# Side-chain requirements for a nanobody against a HicB-like antitoxin protein

A surface crowded with carboxylates is costly to bury: a binder must replace the water around those charges while also fitting the nonpolar groups between them. The site considered here, on a HicB-like antitoxin domain-containing protein from Lachnospiraceae, poses this problem across a helix, a strand and an acidic tail that carries a tryptophan.

Target sequence: MTYYYPAVIRKKEDGYRVDVIDLEDCYGEGKTKEEALEDARYAGVNWLLVESEESMDFPRQTHLDDIVLGEGEEKTMLAFLMPKEGWDE

Starting nanobody: QVQLVESGGGLVQAGGSLRLACIASGRTSSIKKMAWFRQAPGKEREFVAAIRVKDGSTYYGESVKGRFTISRDNAKNTVYLQMNRLKPEDTAVYFCAARAILRSPRGRRELVEFWGQGTQVTVSS

Modelled complex:
């Protein structure tokens, strides 16, 4: 199952931070934009796995067009490919 | 950290029964699910059974439904696998596994898997 959530890419003094704005405290970091995005993908899959142990009521997606960016920020949609569990099949 | 120790494996004749136990220690309050898997030589690891800690729901692989029963005791640290009507095809190393929610060094909540060393079950004809 694949879930989609928007993210905001922010340049930092020693690299990048990518926040998955609809998922509380979900972000990635890296020295390059690509590393930060990959870290955010890992964090998002993990966030959703943890949340699924509590409920399957995931947060609503914010539409990309509704995101207001600050100076120097970028936005993108991230895909989170959830692994098959295999424990409750 | 969570540590898992299996016991109860051994040699048994076809048609017989065996009861495996898995004792969890360490951060056991973090465990959300426990399961049994098995692996025979030259084959992929196969799901056997799982139990959800929250509500006690159980799940079984098709090859063991109706013959095996997973259970958890009231102390919440031990999971059992009761194996009945054993067949030679059940011969494998049986592994206990747990999924827990722990905090990473960065403070993120993560779903982490823990595995025991396994216990051998051999079913003779």
């Amino acid at each position: 199952m694949t879930y989609y959530y928007p993210a905001v890419i922010r340049k930092k003094e020693d690299g990048y931070r990518v926040d998955v704005i609809d998922l509380e405290d979900c972000y990635g970091e890296g020295k390059t934009k690509e590393e930060a995005l990959e870290d955010a993908r890992y964090a998002g899959v993990n966030w959703l796995l943890v949340e699924s142990e509590e409920s399957m009521d995931f947060p609503r997606q914010t539409h990309l067009d509704d995101i207001v960016l600050g100076e120097g920020e970028e936005k993108t949609m991230l895909a989170f490919l959830m692994p098959k569990e295999g424990w409750d099949e | 950290q969570v540590q898992l120790v299996e016991s109860g494996g051994g040699l048994v004749q076809a048609g017989g029964s065996l009861r495996l136990a898995c004792i969890a220690s360490g951060r056991t309050s973090s465990i959300k699910k426990m399961a049994w898997f098995r692996q025979a030589p030259g084959k992929e690891r196969e799901f056997v059974a799982a139990i959800r800690v929250k509500d006690g729901s159980t799940y079984y692989g098709e090859s063991v439904k109706g013959r095996f029963t997973i259970s958890r005791d009231n102390a919440k640290n031990t999971v059992y696998l009761q194996m009945n009507r054993l067949k030679p095809e059940d011969t494998a190393v049986y592994f206990c596994a747990a999924r827990a929610i722990l905090r990473s060094p960065r403070g993120r909540r993560e779903l982490v898997e823990f595995w025991g060393q396994g216990t051998q079950v051999t079913v003779s004809s």

All structures and binding changes are computational predictions, not measurements. Numbering is sequential along each chain and follows no antibody scheme, and residues belong to the binder unless marked as the target's.

At the start, K33, A35, F37, F47, A97, R99 and E113 surround target W87. In CDR3, I101, R109, E110 and L111 lie along the target helix, while R106 and R108 pair with target D39. Each design is made from the best so far, called the working design.

## 1. R99K

The predicted verdict on R99K is improved binding. Like arginine, lysine at this CDR3 position forms a salt bridge with target E85 and lies against target W87. Elsewhere, L111 gains contact with target E53 and Y59 draws away from target D88. The smaller cation may fit more easily, although its own contacts do not explain the gain. R99K is carried forward.

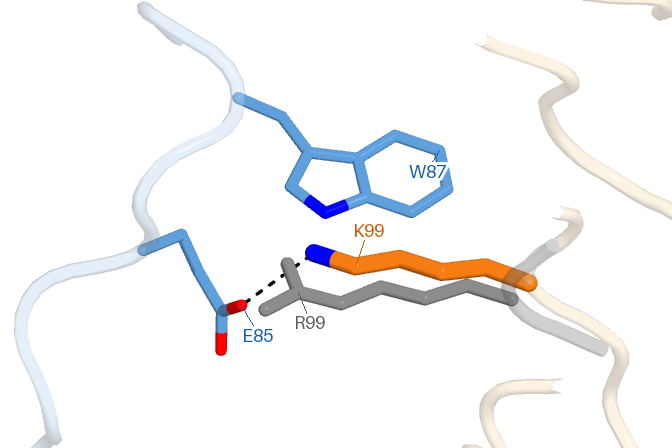
R99K near target E85 and W87, with the old side chain gray, the new one orange and target residues blue. Here and below, any dashes link polar atoms that lie close in one sampled model; the description keeps to bonds found in a majority of the models.

## 2. K99I

Should K99I be made, recognition of the target is expected to deteriorate. Isoleucine still touches target W87 but cannot pair with target E85. New contacts from R106 to target Y27 and from L111 to target V50 do not compensate, suggesting that the charge at position 99 is useful. K99 stays.

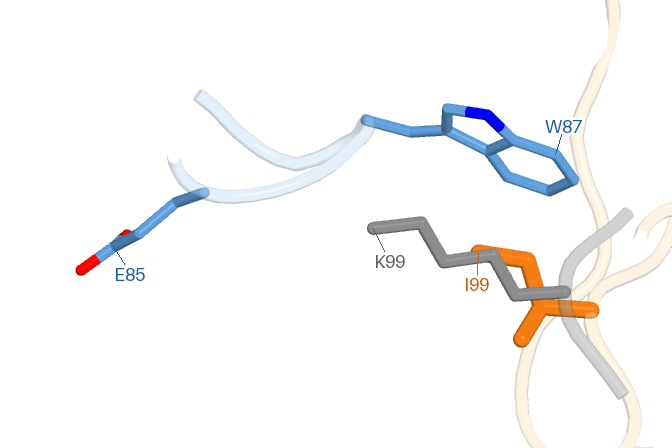
K99I beside target E85 and W87.

## 3. E110D and L111K

The binder bearing E110D and L111K falls far below the working design in the prediction. In CDR3, E110 had rested against target N46, and L111 against target L49 and E53. The mutant cannot be placed reliably, so its contacts are unknown. A charge beside a target leucine may be costly, but the shortening at position 110 could also be responsible. Neither mutation is kept.

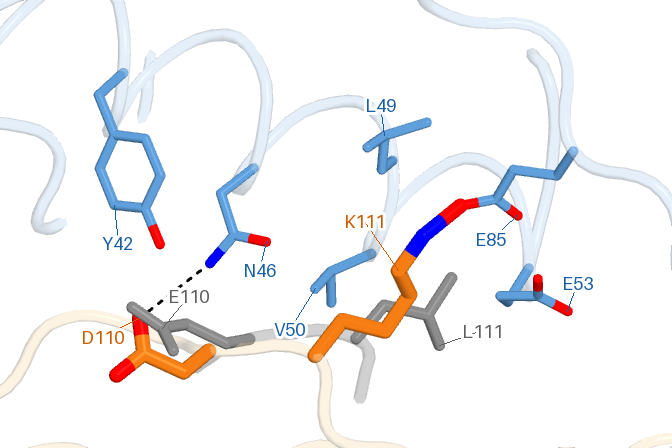
E110D and L111K with target N46, L49, E53 and nearby residues.

## 4. R108K and R109H

The sequence containing R108K and R109H is predicted to bind far more loosely. In CDR3, R108 had hydrogen-bonded to the backbone of target Y27, paired with target D39 and touched target A43, while R109 lay against target V50. No dependable bound structure emerges. Lysine lacks arginine's broad hydrogen-bonding head and histidine is mostly neutral, so either could contribute. Both are discarded.

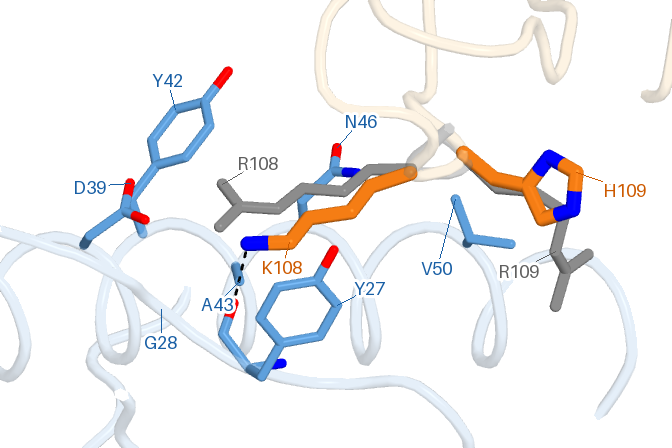
R108K and R109H among target residues including Y27, D39, A43 and V50.

## 5. Y59L

If the binder carries Y59L, it is expected to bind about as strongly. The CDR2 tyrosine only grazes target D88, whereas leucine settles against it. Nonpolar contact with an aspartate plausibly offers little, and the working design retains Y59.

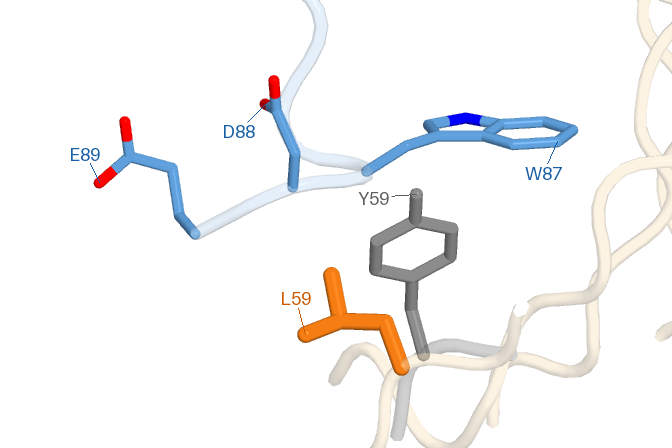
Y59L near target W87, D88 and E89.

## 6. I101L, R108A and E113R

For I101L, R108A and E113R together, the computed verdict is greatly reduced binding. Previously, I101 touched target V50, R108 engaged target Y27, D39 and A43, and E113 lay against target W87 near the like charge of target E85. Alanine cannot make arginine's polar contacts, a plausible cause, but the new geometry is uncertain and these CDR3 mutations cannot be separated. None is kept.

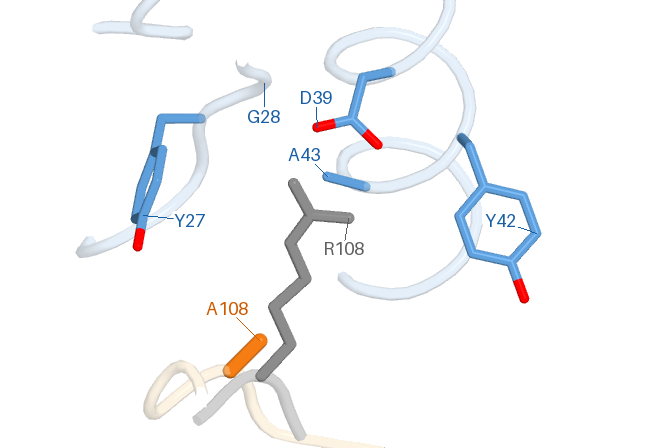
R108A with target Y27, G28, D39, Y42 and A43.

## 7. R106V

Should R106V be introduced, modelled recognition of the target deteriorates. This CDR3 arginine forms salt bridges with target E29 and D39, whereas the short, neutral valine makes no lasting contact. Y59 gains contact with target D88 and I101 with target E54, but the lost charge pairing appears to matter more. R106 stays.

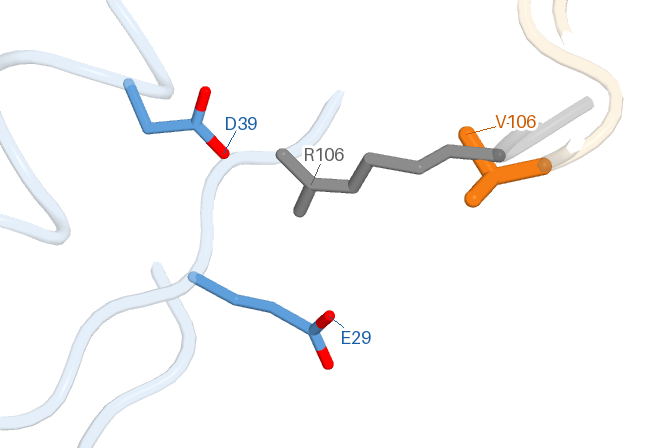
R106V near target E29 and D39.

## 8. K54N, Y59R and E110G

The binder bearing K54N, Y59R and E110G is predicted to underperform the working design by a wide margin. In CDR2, K54 and Y59 had only brushed target E54 and D88, respectively, while E110 rested on target N46. Glycine might loosen CDR3, but without a trustworthy model of the complex the cause remains open. All are dropped.

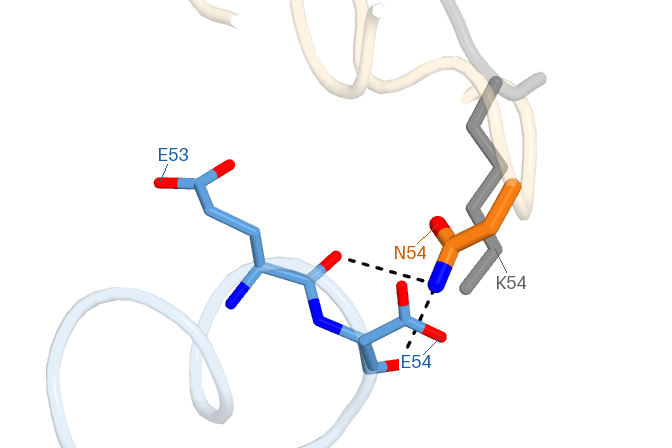
K54N near target E53 and E54.

## 9. V112G

The sequence containing V112G binds more loosely in the model. Neither residue at this CDR3 position holds a contact with the target. K32, Y59 and R108 even gain packing with target E53, D88 and Y27, respectively, so the contacts do not explain the loss. Added loop flexibility is one possibility. The mutation is rejected.

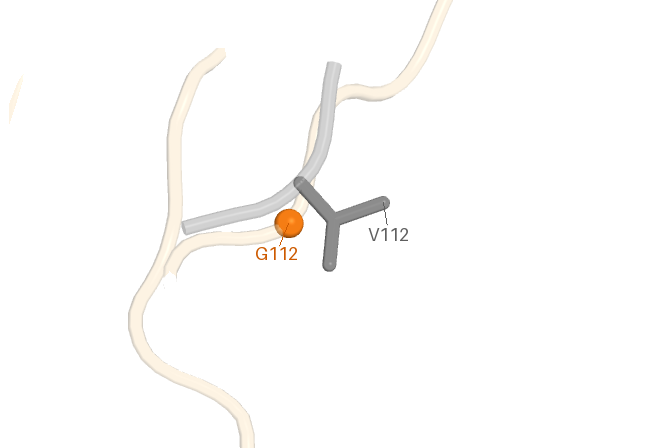
V112G, with no target residue close enough to be drawn.

## 10. R106K

If edited by R106K, the binder is predicted to hold the target about as strongly. Lysine keeps the salt bridge to target D39 but gives up that to target E29. Set beside the valine result, this suggests that a long, positive side chain matters more than arginine specifically. The working design is unchanged.

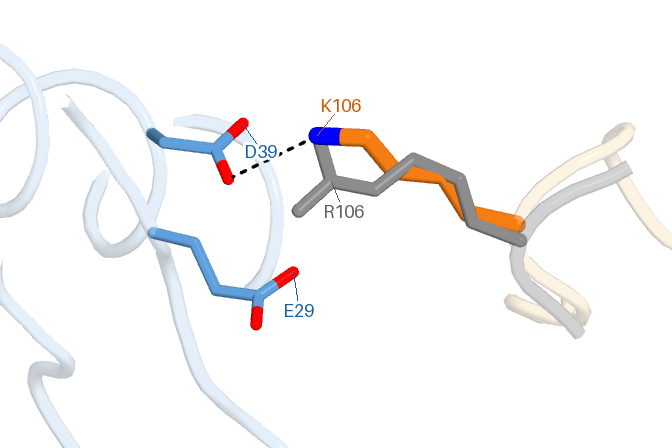
R106K beside target E29 and D39.

## 11. K33R and S104D

The modelled verdict on K33R with S104D is improved binding. In CDR1, K33 had paired with target E53 and E89 and touched target W87. Arginine loses target E89, keeps the other partners and adds packing against target E53. Position 104 in CDR3 makes no persistent contact before or after, though nearby R106 gains a backbone hydrogen bond to target Y27 and R108 packs against that tyrosine. Either mutation could account for the gain, and both are carried forward.

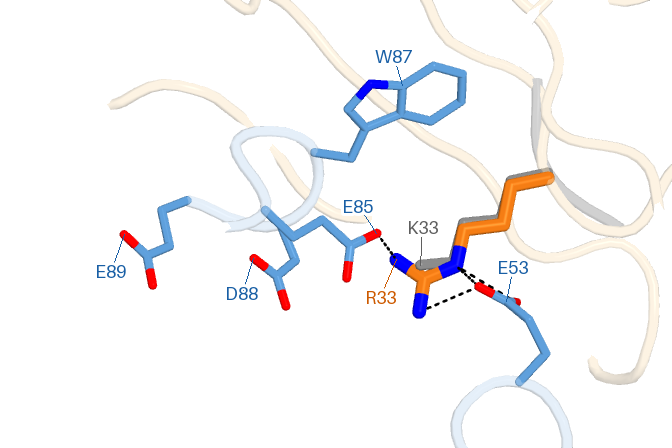
K33R with target E53, E85, W87, D88 and E89.

## 12. A35L and R106Q

Should A35L and R106Q be made, predicted recognition deteriorates sharply. A35 in CDR1 had touched target W87; leucine does not, and A97 loses its contact with the tryptophan too, as though the pocket no longer had room. Glutamine only skims target Y27, E29 and D39, where R106 had made a backbone hydrogen bond and salt bridges. Both regions suffer, so the loss cannot be apportioned. Neither mutation is kept.

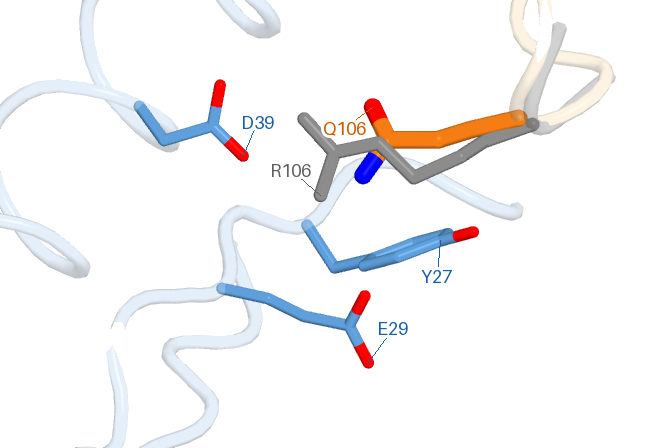
R106Q near target Y27, E29 and D39.

## 13. V112D

The binder bearing V112D outperforms the working design in the prediction. Like valine, aspartate has no stable contact with the target, leaving the gain unexplained at the interface. Since glycine was unfavorable here, the position may act indirectly on the shape or mobility of CDR3. V112D joins the working design.

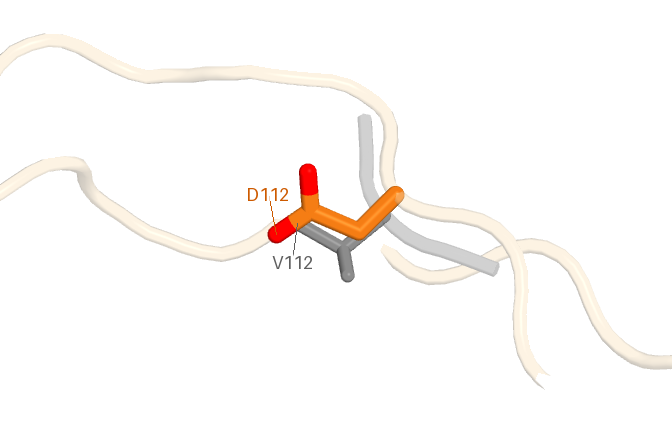
V112D, with no target residue within drawing range.

## 14. K32D, K99R and R106K

The sequence containing K32D, K99R and R106K is computed to bind more loosely. In CDR1, K32 had scarcely reached target E53, and aspartate now presses a like charge against it. R99 keeps contact with target W87 and adds a hydrogen bond to the backbone of target E85. K106 preserves the salt bridges to target E29 and D39, but R109 loses its bridge to target E54. Repulsion at position 32 and reversal of the favorable R99K are both plausible causes. The set is discarded.

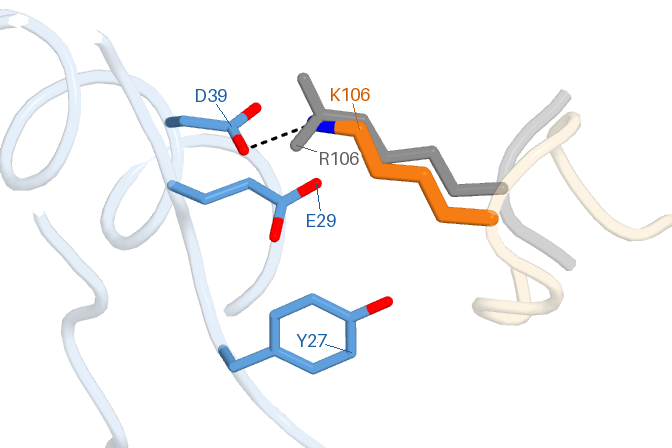
R106K with target Y27, E29 and D39.

## 15. K32S, R106K and E110Y

If the binder receives K32S, R106K and E110Y, it is expected to bind more strongly. Serine hydrogen-bonds to and packs against target E53, which K32 only grazed. K106 maintains the salt bridges to target E29 and D39 and adds packing with the former. Y110 stays against target N46 but lacks the glutamate's hydrogen bond to target Y42. Because R106K alone was neutral earlier, the other mutations are likelier sources of the gain, though neither is isolated. All three are carried forward.

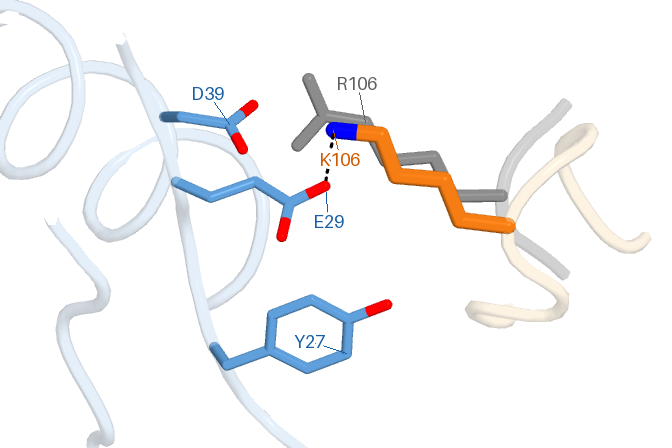
R106K alongside target Y27, E29 and D39.

## 16. L111N

The predicted verdict on L111N is reduced binding. Leucine's packing against target L49 and E53 gives way to a hydrogen bond with that glutamate. I101 gains contact with target E53, while R109 loses its salt bridge to target E54. This part of the helix appears to prefer nonpolar cover to another polar partner, and L111 stays.

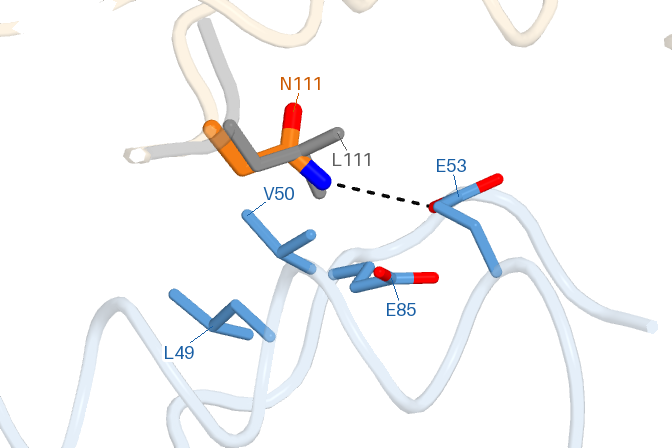
L111N with target L49, V50, E53 and E85.

## 17. K54R and R108Y

Should K54R and R108Y be made, recognition is expected to deteriorate greatly. R54 loses the hydrogen bond that lysine made to the backbone of target E54. Y108 still lies against target Y27 but neither bonds to its backbone nor pairs with target D39. K106 also loses target E29, although R52 gains a salt bridge with target D88. Disruption around position 108 is a plausible cause, but K54R may share in it. Both are rejected.

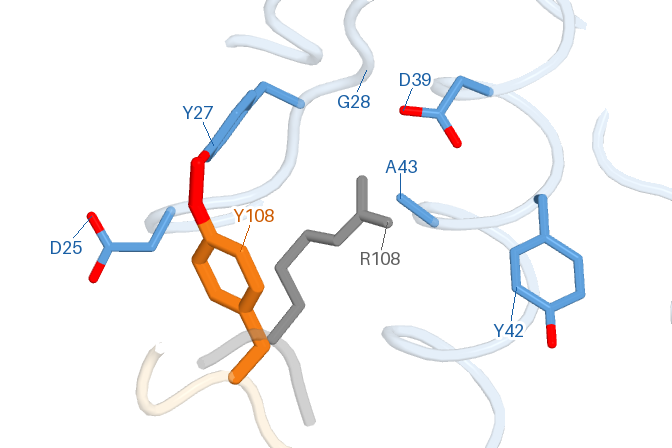
R108Y among target residues including Y27, D39, Y42 and A43.

## 18. K106R

The binder bearing K106R is predicted to perform much like the working design. Arginine loses the packing against target E29 but keeps the salt bridges to target E29 and D39, again suggesting that either cation serves. K106 is retained.

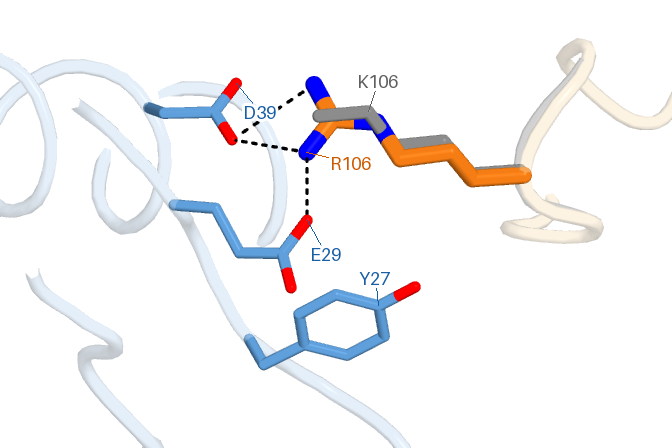
K106R near target Y27, E29 and D39.

## The final design and what the target favors

The best design overall is design 15: QVQLVESGGGLVQAGGSLRLACIASGRTSSISRMAWFRQAPGKEREFVAAIRVKDGSTYYGESVKGRFTISRDNAKNTVYLQMNRLKPEDTAVYFCAAKAILRDPKGRRYLDEFWGQGTQVTVSS

It carries K32S, K33R, R99K, S104D, R106K, E110Y and V112D. It is predicted to bind far better than the starting nanobody, and its interface is modelled with confidence.

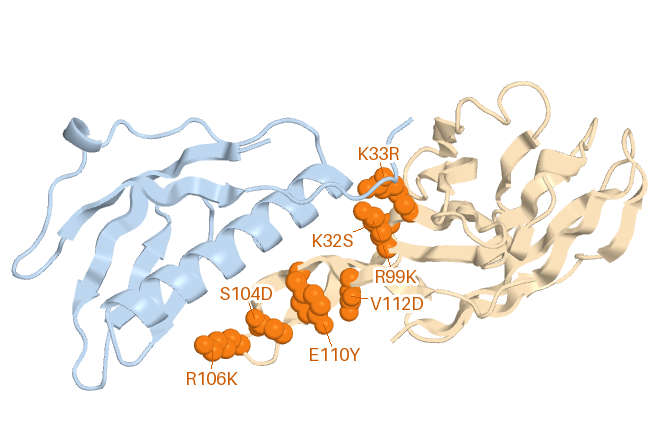
The whole final complex, with the target pale blue, the binder pale orange and side chains that differ from the start as orange spheres.

The predictions favor a pocket for target W87, lined by R33, A35, F37, F47, A97, K99 and E113. At position 99, lysine is preferred to arginine or isoleucine and can reach target E85. Position 35 probably needs to remain small.

They also favor long cations opposite the target's carboxylates: lysine or arginine at 106 for target E29 and D39, R33 and R52 for target E53, and R109 for target E54. Arginine at 108 links target D39 to the backbone of target Y27. Every design replacing it fares far worse, although each also carries other mutations.

Along the helix, the modelled interface uses nonpolar I101 and L111 to cover target V50 and L49, Y110 to meet target N46, and a small hydrogen-bond donor, S32, beside target E53. Aspartate is favored at 112 despite making no steady contact.

The predictions argue against neutral residues at 99 and 106, polar ones at 111 and glycine at 112. Less certainly, because the evidence comes from combined mutations, they also discourage bulk at 35, an acid at 32 and the loss of arginine at 108.